User: A phenylalanine in a loop is the most distinctive residue of this site on an RNA methyltransferase from the Bacteroidota/Chlorobiota group.
The target, possibly one domain of the enzyme, is: MQQRLTEHQVRGTPRFPVTMVLQNVRSRYNVGSIFRSADAFRINRLVLTGFTPAPPSAEISKTALGSERTVPFVHIPDIHEAITNLEQDNHTIVALELAEPSVRLTDVVSEQYPLAIIVGNELTGITDDVLHRCSAAITIPMYGVKHSLNVAVAAGIAMYQLTLRLP
The starting design, an 87-residue minibinder, is: SSDESLIEAFLEIAMMPLEDKSKEERRLIQELLRYADENGLLDDIYDALDADDPESRFERFLEMLERQPPEVKERIKAKLERIAESQ

The predicted pose of the binder on its target:
């Protein structure tokens, strides 16, 4: 059973080498849910880009439930600047998006870490110019009639799977 | 009437599931959202889109558009025209 940590205790513990980048995620509730998952899975940090809302926000707090105080985050308006910074820090940049060529989430391997995973706008997804900056698109295998998930749900599934593959 | 037809066409495309939108439709909506953000309209646009039924979405979007100065209204209309034409 995993130990639950207080906010003070969490500051000193290591984080998994997974960064989540939000491109124009509009819903403050979705952003808060992503914070909550990032805390649960000890994600390295969140990078909020474009018009993605950032803490403090009452609506973000409703779904983040305090995780916005423990999860490191930064707001960088220009996603291309954020990507360049992550590349210079040796991240593999991937998109969580229905695009080709694609890699199934279950097929990501240890040599690709540290990872920066981009999720996009609820209406429009990730922009083409950003997709061209990505090494690959990662897809979540789905077996139902629907081909897409809410962005916060997809991000949570991705964070869970990608941290399972690390010690 | 012309404004109304453009709003209806835009809302039909915007409310489609993401996987059902073409690349061009997504790109043009992205351009509209960027313009809206730059002009302080993003919350107003999303307030319209977040309404629970088509009639409310239409009414809120029309009210937002009618509040704009003529030059902003014309820029938004031009973007809606491009979106409607992309089908």
């Amino acid at each position: 059973m995993q130990q639950r940590l207080t906010e003070h205790q969490v500051r000193g513990t290591p984080r998994f080498p997974v960064t989540m980048v939000l491109q124009n995620v509009r819903s403050r509730y979705n952003v808060g849910s992503i914070f909550r998952s990032a805390d649960a899975f000890r994600i390295n940090r969140l990078v909020l880009t474009g018009f993605t809302p950032a803490p403090p926000s009452a609506e973000i707090s409703k779904t983040a439930l305090g995780s916005e105080r423990t999860v490191p985050f930064v707001h960088i308006p220009d996603i291309h600047e954020a990507i360049t910074n992550l590349e210079q820090d040796n991240h593999t940049i991937v998109a969580l998006e229905l695009a080709e060529p694609s890699v199934r989430l279950t097929d990501v391997v240890s040599e690709q870490y540290p990872l920066a995973i981009i999720v996009g706008n609820e209406l429009t997804g990730i922009t083409d110019d950003v997709l061209h900056r990505c090494s690959a698109a990662i897809t979540i295998p789905m077996y139902g009639v629907k081909h897409s998930l809410n962005v916060a749900v997809a991000a949570g599934i991705a964070m869970y799977q990608l941290t399972l593959r690390l010690p | 009437s012309s404004d109304e037809s453009l709003i209806e066409a835009f809302l039909e495309i915007a409310m489609m599931p993401l996987e059902d939108k073409s690349k061009e439709e997504r790109r043009l909506i992205q351009e509209l959202l960027r313009y809206a953000d730059e002009n302080g309209l993003l919350d107003d646009i999303y307030d319209a889109l977040d309404a629970d039924d088509p009639e409310s979405r239409f009414e809120r979007f029309l009210e937002m558009l009618e509040r704009q100065p003529p030059e902003v209204k014309e820029r938004i209309k031009a973007k809606l025209e491009r979106i409607a034409e992309s089908q």
How do they meet?

Reply: Binder L33, D37 and L42 gather around that phenylalanine, target F51. A binder loop and helices 2 and 3 meet the target loop from N121 to G125, while binder E19 reaches target H147 and S148. All structures and binding changes here are computed, not measured.

User: Would the mutant with binder replacements R26->A and L42->V be a stronger or a weaker candidate?

Reply: Far weaker, by prediction. Binder R26 in helix 2 forms a salt bridge with target E97, whereas alanine keeps only the contact with target T124. Valine still meets target F51, and binder Q30 loses a hydrogen bond to T124. The missing charge pair is a plausible cause, though neither replacement is tested alone.

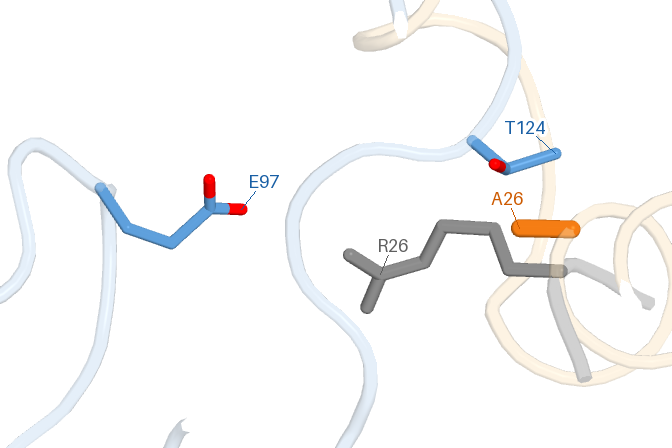
Binder R26->A beside target E97 and T124, with the old side chain gray, the new one orange and target residues blue. Here and below, any dashes link polar atoms that lie close in one sampled model; the description keeps to bonds found in a majority of the models.

User: With E19->N and L33->R, does the binder hold on as well as before?

Reply: No, it is predicted to hold on far less well. Originally, binder E19 hydrogen-bonds to target S148 and the H147 backbone, and binder L33 lies against target F51. The mutant cannot be placed reliably, so there are no new contacts to explain the loss.

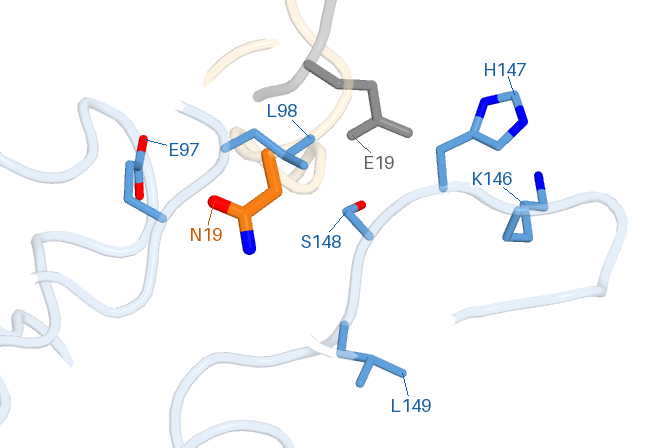
Binder E19->N, with target E97, H147 and S148.

User: What happens to binding with E19->K and Q30->E?

Reply: Predicted binding drops sharply. Lysine still touches target H147, and glutamate still touches target T124 and T127, but both positions lose their hydrogen bonds. A new salt bridge from binder K23 to target E100 apparently cannot compensate. Either altered charge could also contribute.

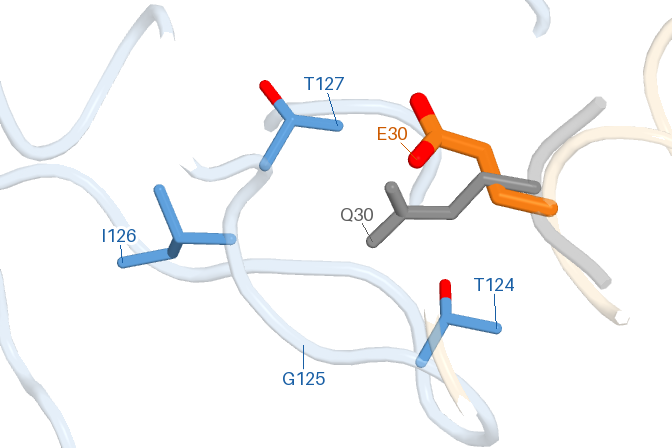
Binder Q30->E, with target T124 through T127.

User: Do K21->L and K23->R make a better or a worse binder?

Reply: A much worse one, as modelled. Binder K21 hydrogen-bonds to the backbone of target L123, which a leucine side chain can only rest against. Position 23 grazes target D128 either way. Binder R27 gains a salt bridge to D128, but binder L18 leaves target T124 and G125, and Q30 loses a hydrogen bond. The binder's loop may be less well seated.

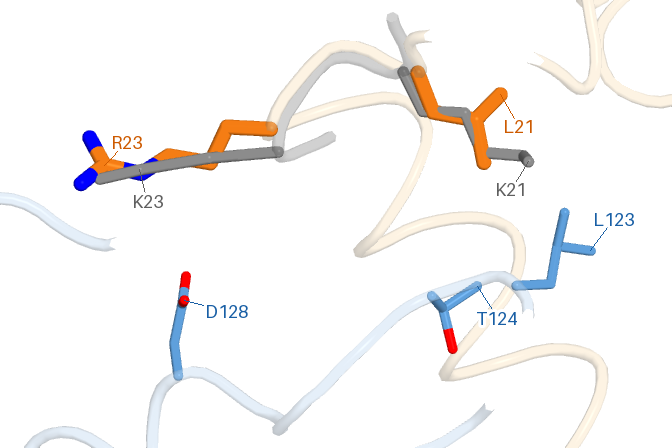
Binder K21->L and K23->R, with target L123, T124 and D128.

User: Would I29->F with D37->N be a stronger or a weaker candidate?

Reply: Neither; its predicted binding is about equivalent. The larger ring adds target L123 to the existing T124 contact, and asparagine meets target F51 as aspartate does. Meanwhile binder Y46 loses touch with L123, and Q30 loses a hydrogen bond to T124. Gains and losses may cancel.

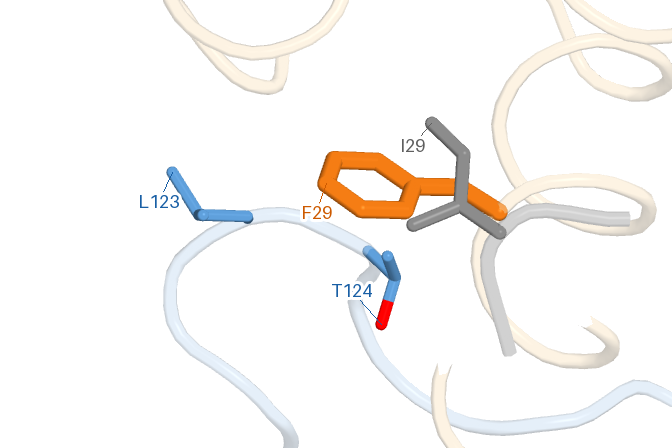
Binder I29->F, with target L123 and T124.

User: Does the mutant with E19->H and Q30->R keep its grip?

Reply: No, its computed grip is far weaker. Both original side chains make hydrogen bonds, E19 to target H147 and S148, and Q30 to target T124. The mutant's position is too uncertain to show what takes their place.

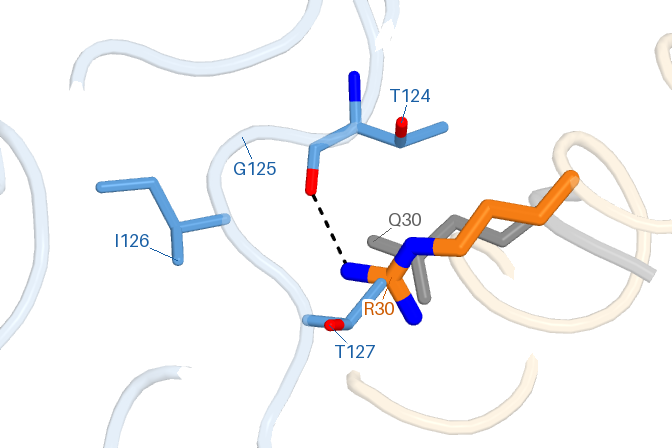
Binder Q30->R, with target T124 through T127.

User: Suppose Q30->N goes in alone. What happens to binding?

Reply: It is expected to stay about level. The shorter amide still touches target T124, but gives up the hydrogen bonds to it and the contact with target T127. Those bonds therefore seem dispensable, which shifts suspicion toward E19 in the earlier pairs without clearing a charge at position 30.

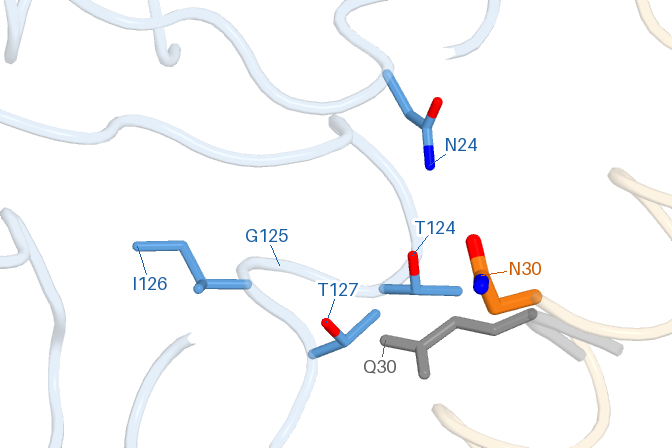
Binder Q30->N, with target N24, T124 and T127.

User: Is the binder better or worse with D43->E?

Reply: Worse, the prediction says. Binder D43 in helix 3 only brushes target R26 and R28. The longer glutamate forms a salt bridge with R28, while binder Y46 loses contact with target L123. That same loss occurs harmlessly in the mutant with I29->F and D37->N, so the contacts do not settle the cause.

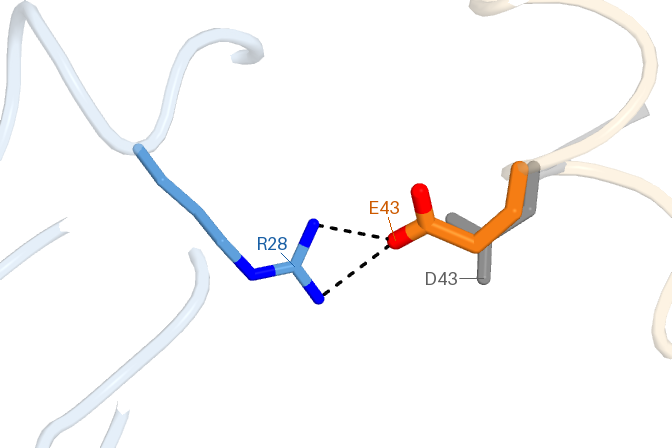
Binder D43->E, with target R28.

User: Would L18->M give a stronger or a weaker candidate?

Reply: Neither; modelled binding is comparable. In the binder's loop, methionine keeps leucine's contacts with target T124 and G125 and adds L123, while binder Q30 loses a hydrogen bond. Another nonpolar side chain seems acceptable here. The starting design remains the running best.

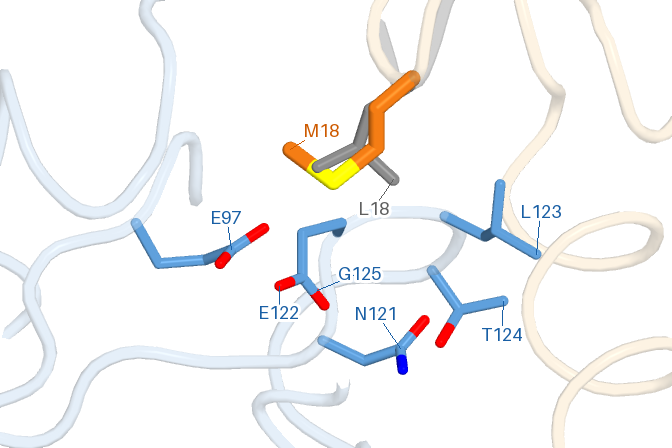
Binder L18->M, with target L123, T124 and G125.

User: With L18->I and Q30->M, does it hold on as well as before?

Reply: Yes, and better, by prediction, so both replacements enter the running best. Isoleucine keeps target T124 and trades G125 for L123. Methionine gives up glutamine's hydrogen bonds and its contact with target T127, lying instead against target N24, F51, N121 and T124. A flexible, nonpolar chain plausibly suits the space beside the phenylalanine, but the credit cannot be divided between the two.

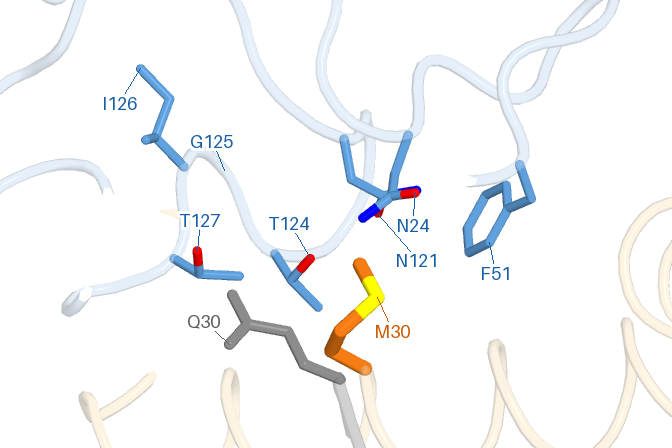
Binder Q30->M, with target N24, F51, N121 and T124.

User: What happens if Y46->L is added to that design?

Reply: Computed binding falls steeply. Binder Y46 in helix 3 rests on target R26 and L123 and hydrogen-bonds to N121. Leucine retains only the arginine contact, suggesting it is too small to span this patch.

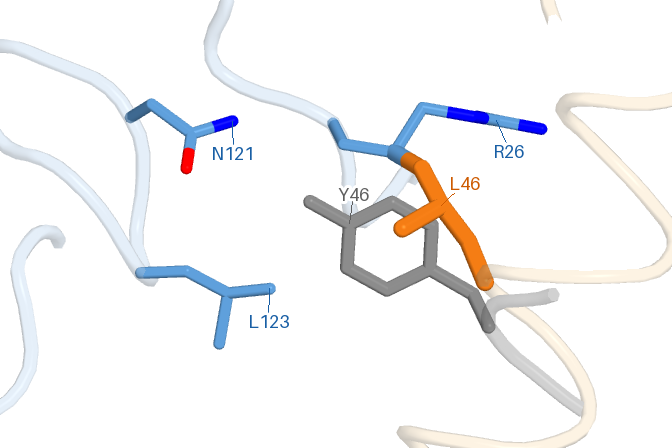
Binder Y46->L, with target R26, N121 and L123.

User: Do L33->I and D37->E turn it into a better or a worse binder?

Reply: A far worse one, as predicted. Both positions still touch target F51, and binder M30 loses its contact with target N24. That hardly explains so large a drop. Perhaps the fit around the ring is sensitive to branching or length, even when the chemistry is conserved.

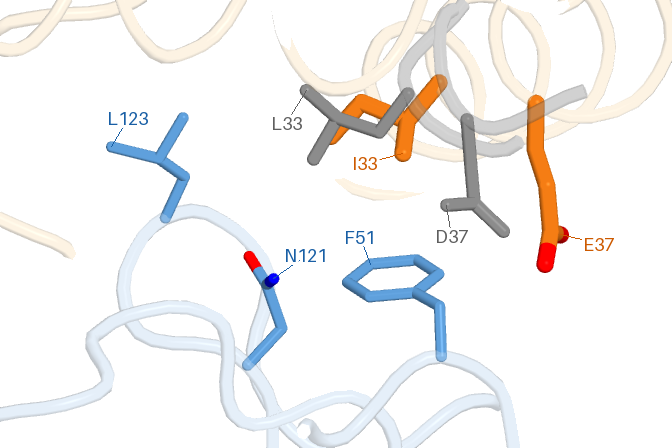
Binder L33->I and D37->E, with target F51, N121 and L123.

User: Would I18->D with L49->I be stronger or weaker?

Reply: Much weaker in the model. Binder I18 nestles against target L123 and T124, whereas aspartate scarcely reaches target E122 and L123. Binder position 49 comes into fuller contact with L123, but E19 loses its hydrogen bond to target S148. Exchanging nonpolar packing for a negative charge near acidic E122 is a likely cost, though it is not isolated.

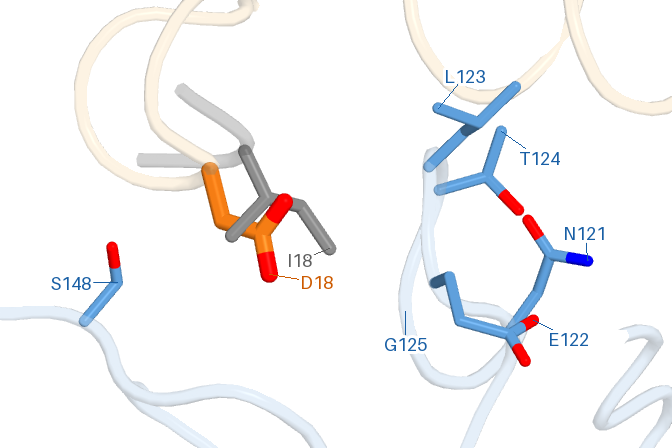
Binder I18->D, with target E122, L123, T124 and S148.

User: Does the Y46->W mutant hold on as well as the running best?

Reply: Yes, and it is predicted to hold on better, so tryptophan is carried forward. It keeps tyrosine's contacts with target R26 and L123 and adds E122, which binder I18 now touches too. The hydrogen bond to target N121 disappears. Taken with the leucine result, this suggests that a broad aromatic surface matters more than that bond.

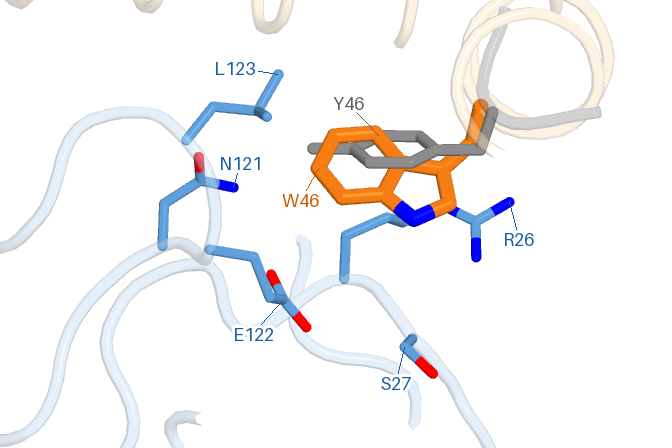
Binder Y46->W, with target R26, N121, E122 and L123.

User: What happens to binding with K23->R and R34->L?

Reply: Predicted binding stays about the same, and neither replacement is kept. Both positions start with only glancing contacts; now R23 forms a salt bridge with target D128, and L34 leans on target F51. Binder W46 also reaches F51, and binder D50 pairs with target R26. However, binder L42 and D43 lose their interactions with that arginine, and I18 leaves target E122, so the exchange may be even.

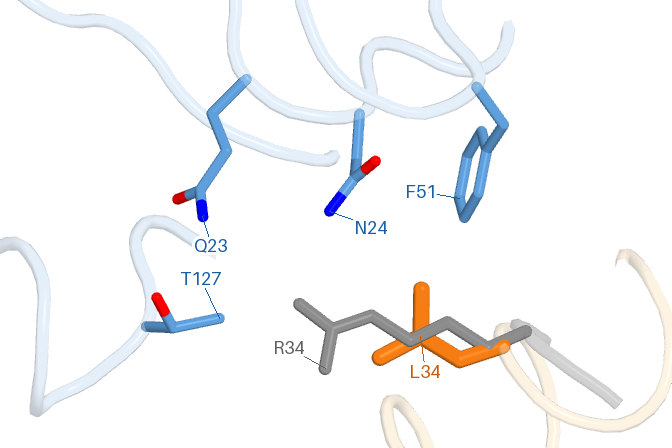
Binder R34->L, with target Q23, N24, F51 and T127.

User: Which design is best overall?

Reply: The one carrying L18->I, Q30->M and Y46->W, which has a confidently modelled interface and is predicted to bind better than the start.
Its sequence is: SSDESLIEAFLEIAMMPIEDKSKEERRLIMELLRYADENGLLDDIWDALDADDPESRFERFLEMLERQPPEVKERIKAKLERIAESQ

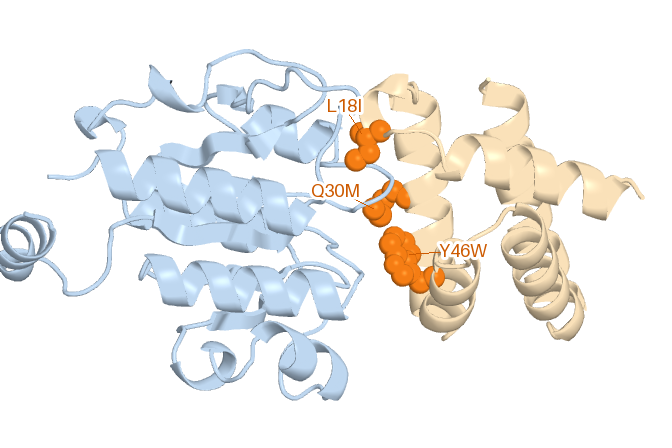
The final complex, with the target pale blue, the binder pale orange and the side chains changed by L18->I, Q30->M and Y46->W as orange spheres.

User: What does this target want from a binder?

Reply: The predictions favor nonpolar packing across target F51 and the loop around L123. The clearest preference is a large aromatic at binder position 46, against target R26, E122 and L123. They also favor methionine at 30 together with isoleucine at 18. Paired replacements support keeping binder L33, D37 and L42 around F51, although asparagine at 37 appears tolerable. They likewise support keeping the binder's polar anchors: E19 by target H147 and S148, K21 at the L123 backbone, and R26 opposite target E97.

The predictions argue against leucine at 46 and glutamate at 43 and, less directly, against charges at 18, 30 or 33. An added salt bridge is no guarantee of a predicted gain here, and a hydrogen bond can be worth surrendering for broader packing.